Designing a minibinder against a flavodoxin-like domain

The target, a flavodoxin-like domain-containing protein from Bacillota, presents a helical surface where oily and aromatic side chains lie beside hydroxyl groups and positive charges. A binder must displace water from the oily parts without leaving the polar groups stranded. The candidate here is a helical minibinder of 82 residues. All structures and binding effects are computed predictions, not experimental measurements.

Target sequence: MNDNILCLYYSRTGNTKKAMEEVAEALDCECLEIRDKVDRSGTMGYLRCCFDAMHKRTSAVSRPKCQKPLSDYKLVILGTPVWAGRCSSVIRGFLKRRGYEIQNAAYLITHKSEQDYKDVFRQMDLYLQTPHVAEVSLCPDSAGYHFWRDQFVKACSDFIAEDKA

Starting binder sequence: DAELERDMRKIVKSTKAVLLIQMKHGPDSDKFKRGFARAHKGFMKIAIKHGYAEPDAESSALVADIMNNMLDIQQAEYDAAQ

Each step makes one edit to the template, meaning the best binder so far.

Does Q74R, in the binder's third helix, gain or lose affinity for the target? Prediction: neither, and the template stays. Binder Gln74 rests against target Thr43, which arginine only grazes. Binder Glu77 also loses its hydrogen bonds to that threonine, and binder Arg9 leaves target Met44. The contacts do not explain why these losses cost so little.

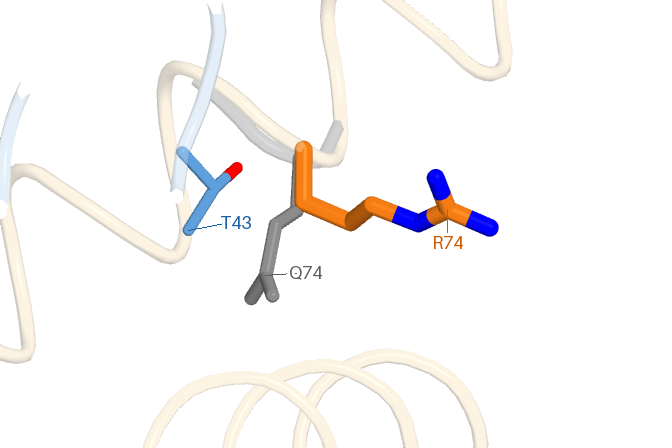
Q74R beside target Thr43, with the old side chain gray, the new one orange and the target's residues blue. Throughout, dashed lines are the polar contacts of just the one model drawn; some don't hold up in repeat predictions, and the text doesn't count them.

What happens to binding with I66H, in the third helix? Prediction: it decreases sharply, and the edit is dropped. Binder Ile66 sits against target Cys50 and Met54. The histidine variant cannot be placed reliably, so its contacts are unknown, but a polar ring plausibly suits these sulfur-containing side chains less well than a hydrocarbon does.

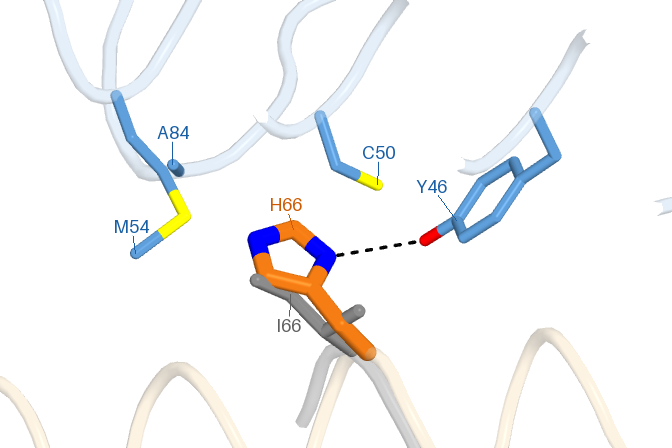
I66H with target Tyr46, Cys50, Met54 and Ala84.

Does N69Q, in the same helix, hurt binding? Prediction: no, it helps, and the edit joins the template. Asparagine and glutamine each lie against target Tyr46 and hydrogen-bond to it, but the variant adds a hydrogen bond from binder Asp65 to target Gln115. The longer side chain may preserve the tyrosine contact while letting the helix settle more favorably.

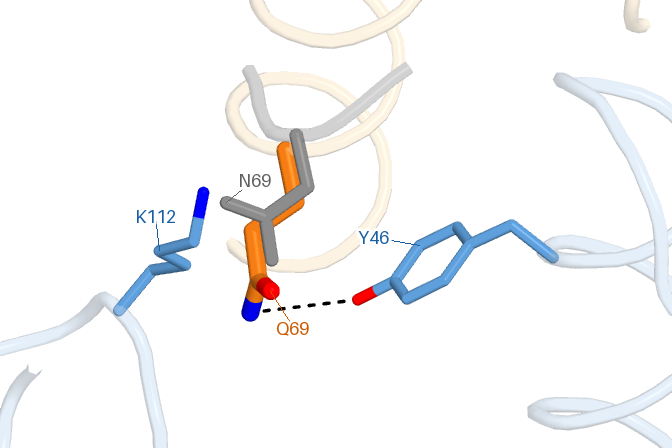
N69Q with target Tyr46 and Lys112.

With I11V in its first helix, would the binder hold on more firmly? Prediction: no, about as firmly as before, so Ile11 stays. The isoleucine touches target Leu47 and Phe51, while valine, a carbon smaller, reaches only Leu47. The extra reach appears dispensable, perhaps because other binder residues also cover the aromatic ring.

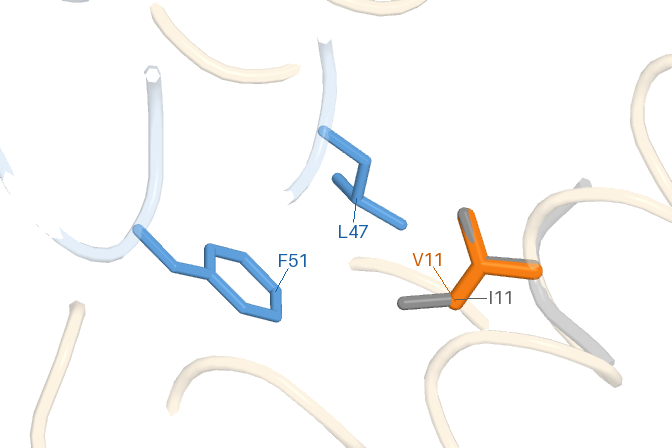
I11V with target Leu47 and Phe51.

Does F43W, in the second helix, make the binder bind better? Prediction: no, binding stays about the same, and the template is unchanged. Binder Phe43 meets target Leu47 and Phe51. Tryptophan also reaches target Met54, but binder Leu62 loses its own contact with that methionine, so the larger ring may simply trade one contact for another.

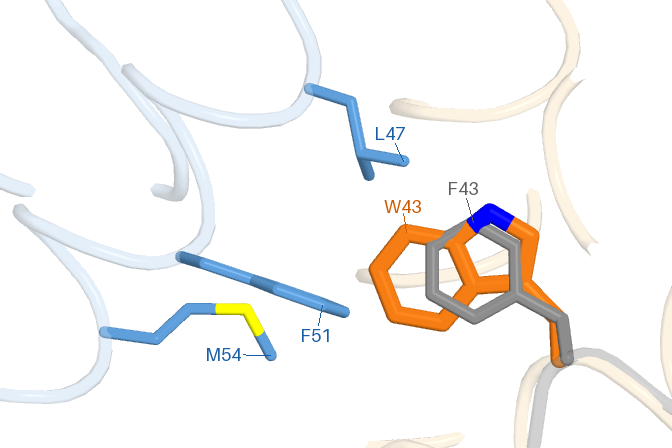
F43W with target Leu47, Phe51 and Met54.

Does M8G, in the first helix, improve affinity? Prediction: no, affinity drops steeply, and Met8 is retained. This binder methionine lies among target Met44, Leu47, Arg48 and Phe51. Glycine, with no side chain, scarcely brushes the patch. Binder Arg9 also loses target Met44, and binder Ile11 and Phe43 lose target Phe51. The edit probably leaves a hollow, and glycine's flexibility may loosen the helix too.

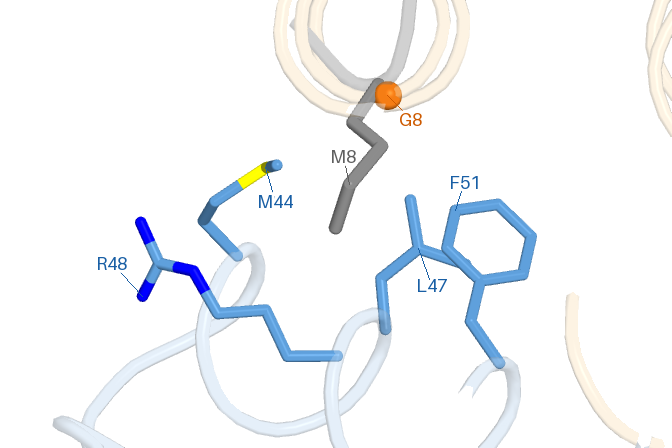
M8G with target Met44, Leu47, Arg48 and Phe51.

Does the binder gain or lose affinity with E77A, in the third helix? Prediction: it loses affinity, and the edit is set aside. Binder Glu77 hydrogen-bonds to the backbone and side chain of target Thr43, whereas alanine makes no lasting contact. A carboxylate can accept hydrogen bonds from backbone amides and hydroxyls, which likely anchors this end of the helix.

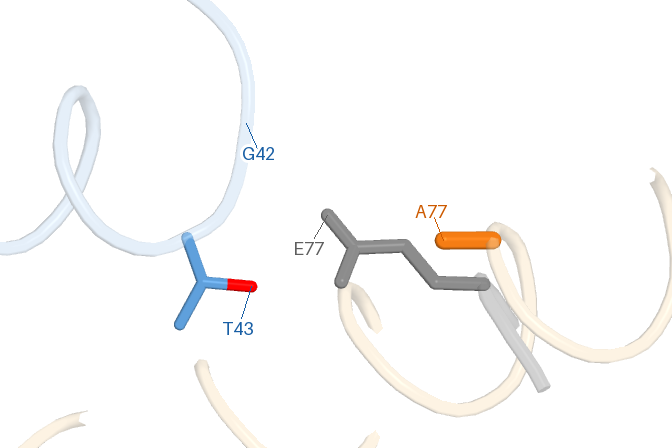
E77A with target Gly42 and Thr43.

What happens if E77S is introduced instead? Prediction: binding decreases, so Glu77 remains. Serine can form hydrogen bonds, yet it keeps none of the glutamate's links to target Thr43 and finds no other stable partner on the target. Taken with alanine, this suggests that the position needs reach, charge or both.

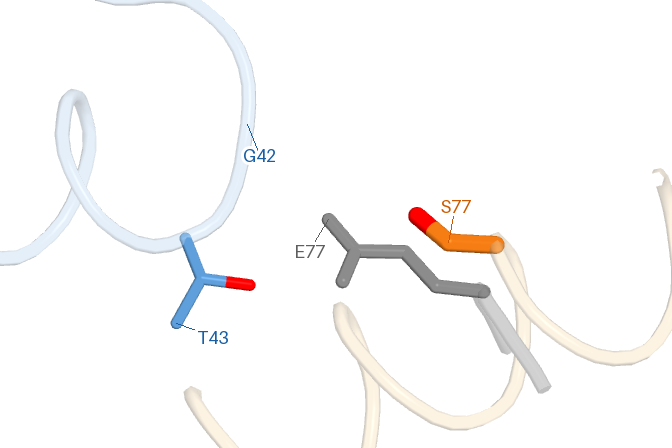
E77S with target Gly42 and Thr43.

Does L62F, in the third helix, hurt binding? Prediction: yes, badly, and the template stays. Binder Leu62 touches target Met54 and Ala84. Phenylalanine gives up the methionine and lies against target Ala84 and Gly85, while the backbone of binder Gly51 loses its hydrogen bond to target His55. The rigid ring may be too bulky here, disturbing the fit nearby.

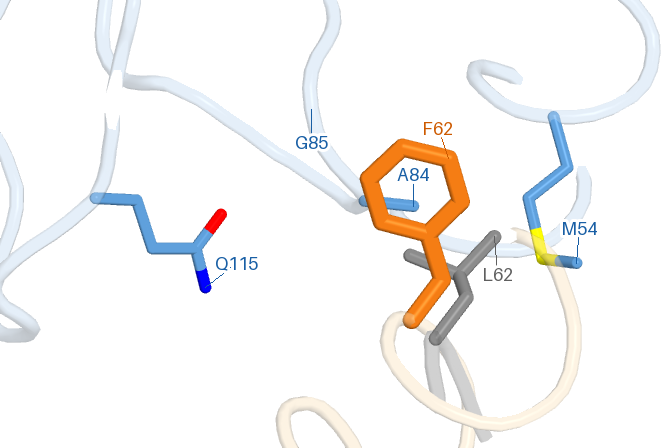
L62F with target Met54, Ala84, Gly85 and Gln115.

Would L62V give the binder a firmer hold? Prediction: yes, a firmer one, and the template becomes L62V/N69Q. Valine keeps the leucine's contact with target Ala84 and lets go of target Met54. Since phenylalanine also loses that methionine, the loss cannot explain their opposite outcomes. Size is a likelier reason, with a compact side chain fitting more easily against the target's loop.

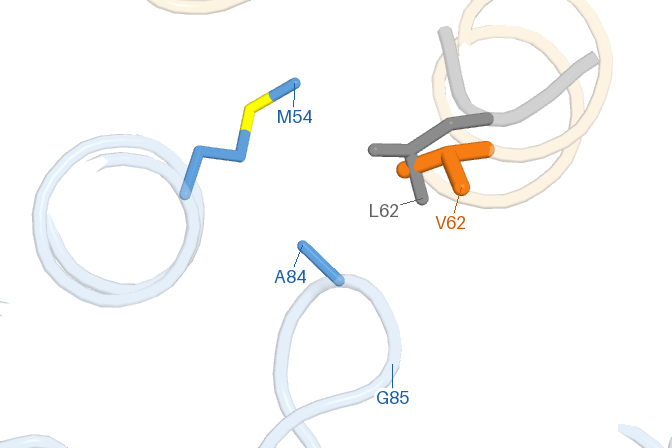
L62V with target Met54, Ala84 and Gly85.

Does I11K, in the first helix, make the binder bind better? Prediction: no, it binds far worse, and the edit is discarded. Binder Ile11 touches target Leu47 and Phe51, but lysine holds no steady contact. Hydrogen bonds also vanish from binder Gly51 to target His55 and from binder Asp65 to target Ser113 and Gln115. Since valine is tolerated here, the likely problem is placing a charge against an oily surface.

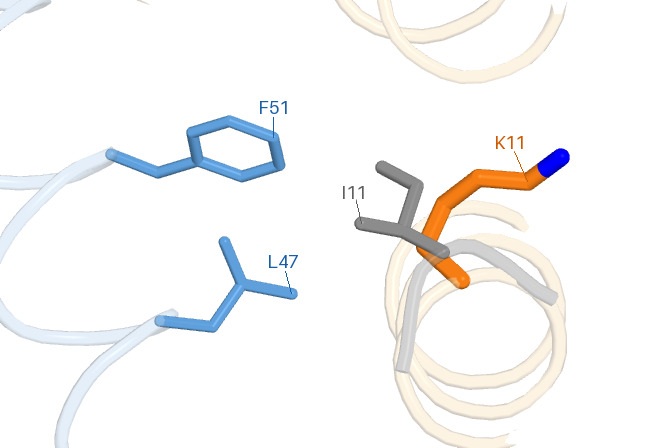
I11K with target Leu47 and Phe51.

Does F43I, in the second helix, improve affinity? Prediction: no, affinity is steady, and the binder keeps Phe43. Isoleucine gives up the ring's contacts with target Leu47 and Phe51 without replacing them. With tryptophan also neutral, this position seems to contribute little, a reminder that a residue can touch the target without being essential.

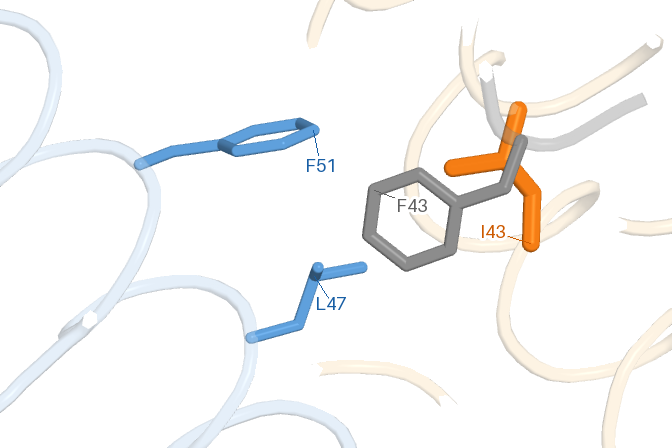
F43I with target Leu47 and Phe51.

Is affinity gained or lost with M8E, in the first helix? Prediction: a great deal is lost, so Met8 stays. Glutamate still touches target Met44, Leu47 and Phe51 and forms a salt bridge with target Arg48, while binder Asp65 loses its hydrogen bond to target Ser113. Stripping water from a carboxylate probably costs more than the bridge repays. Together with glycine, this points to a need for nonpolar bulk.

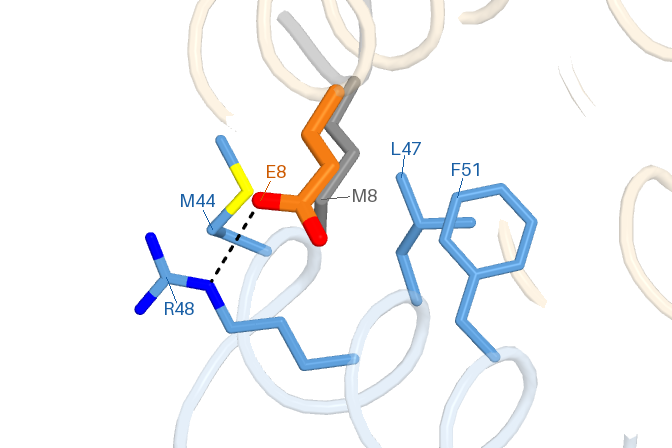
M8E with target Met44, Leu47, Arg48 and Phe51.

What happens to binding with Y52V, in the loop between the second and third helices? Prediction: it increases, and the template becomes Y52V/L62V/N69Q. Like tyrosine, valine lies against target Phe51, Met54 and His55. The tyrosine's hydrogen bond to target Arg57 disappears, as does the one from binder Gly51 to target His55. These losses do not explain the gain, though a smaller nonpolar group may cover the patch with less strain.

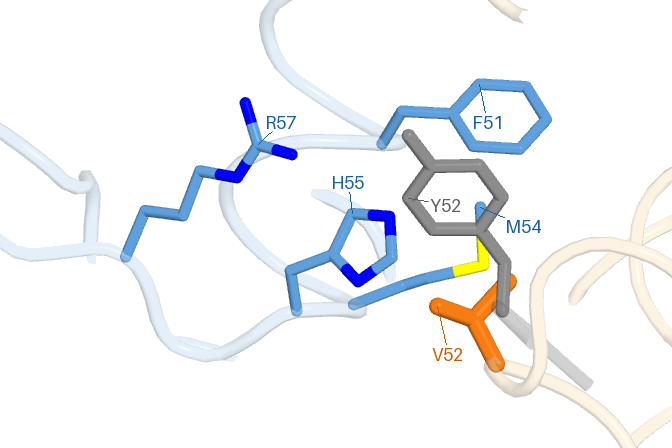
Y52V with target Phe51, Met54, His55 and Arg57.

Would the binder grip more firmly with Q74M, in the third helix? Prediction: no, about as firmly as before, and Gln74 stays. Methionine rests on target Thr43 just as glutamine does. With arginine also neutral, this position appears to accept polar, charged and oily side chains alike.

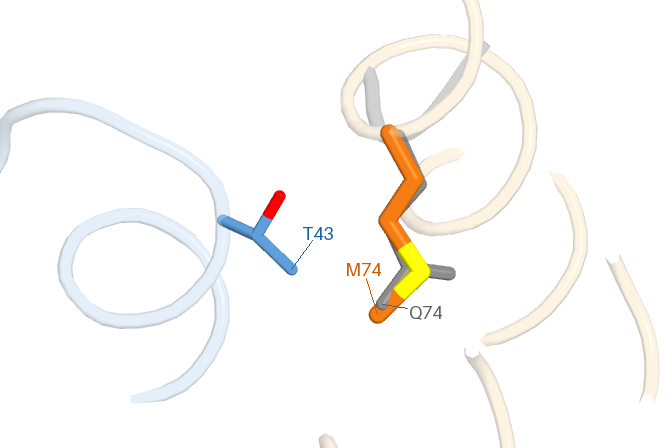
Q74M with target Thr43.

The best design of the series is Y52V/L62V/N69Q. Its interface is modelled with confidence, and it is predicted to bind far better than the starting design.

Final binder sequence: DAELERDMRKIVKSTKAVLLIQMKHGPDSDKFKRGFARAHKGFMKIAIKHGVAEPDAESSAVVADIMNQMLDIQQAEYDAAQ

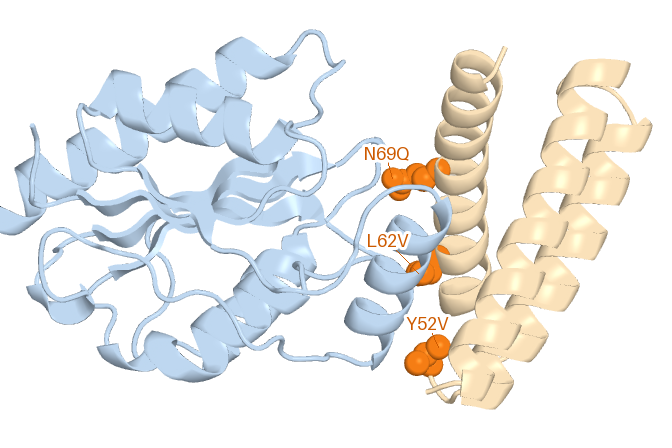
The whole final complex, with the target pale blue, the binder pale orange and the side chains of Y52V/L62V/N69Q as orange spheres.

The predictions favor a binder that covers target Met44, Leu47, Cys50, Phe51 and Met54 with nonpolar side chains: methionine at binder position 8, isoleucine or valine at 11, and isoleucine at 66. Beside this core they favor compact valines at binder positions 52 and 62. Among polar contacts, they prefer the longer side chains, with binder Gln69 meeting target Tyr46 and binder Glu77 meeting target Thr43. Binder positions 43 and 74 tolerate the alternatives tried. The choices expected to weaken binding are glycine or glutamate at binder position 8, lysine at 11, a bulky ring at 62, histidine at 66 and a short, uncharged side chain at 77.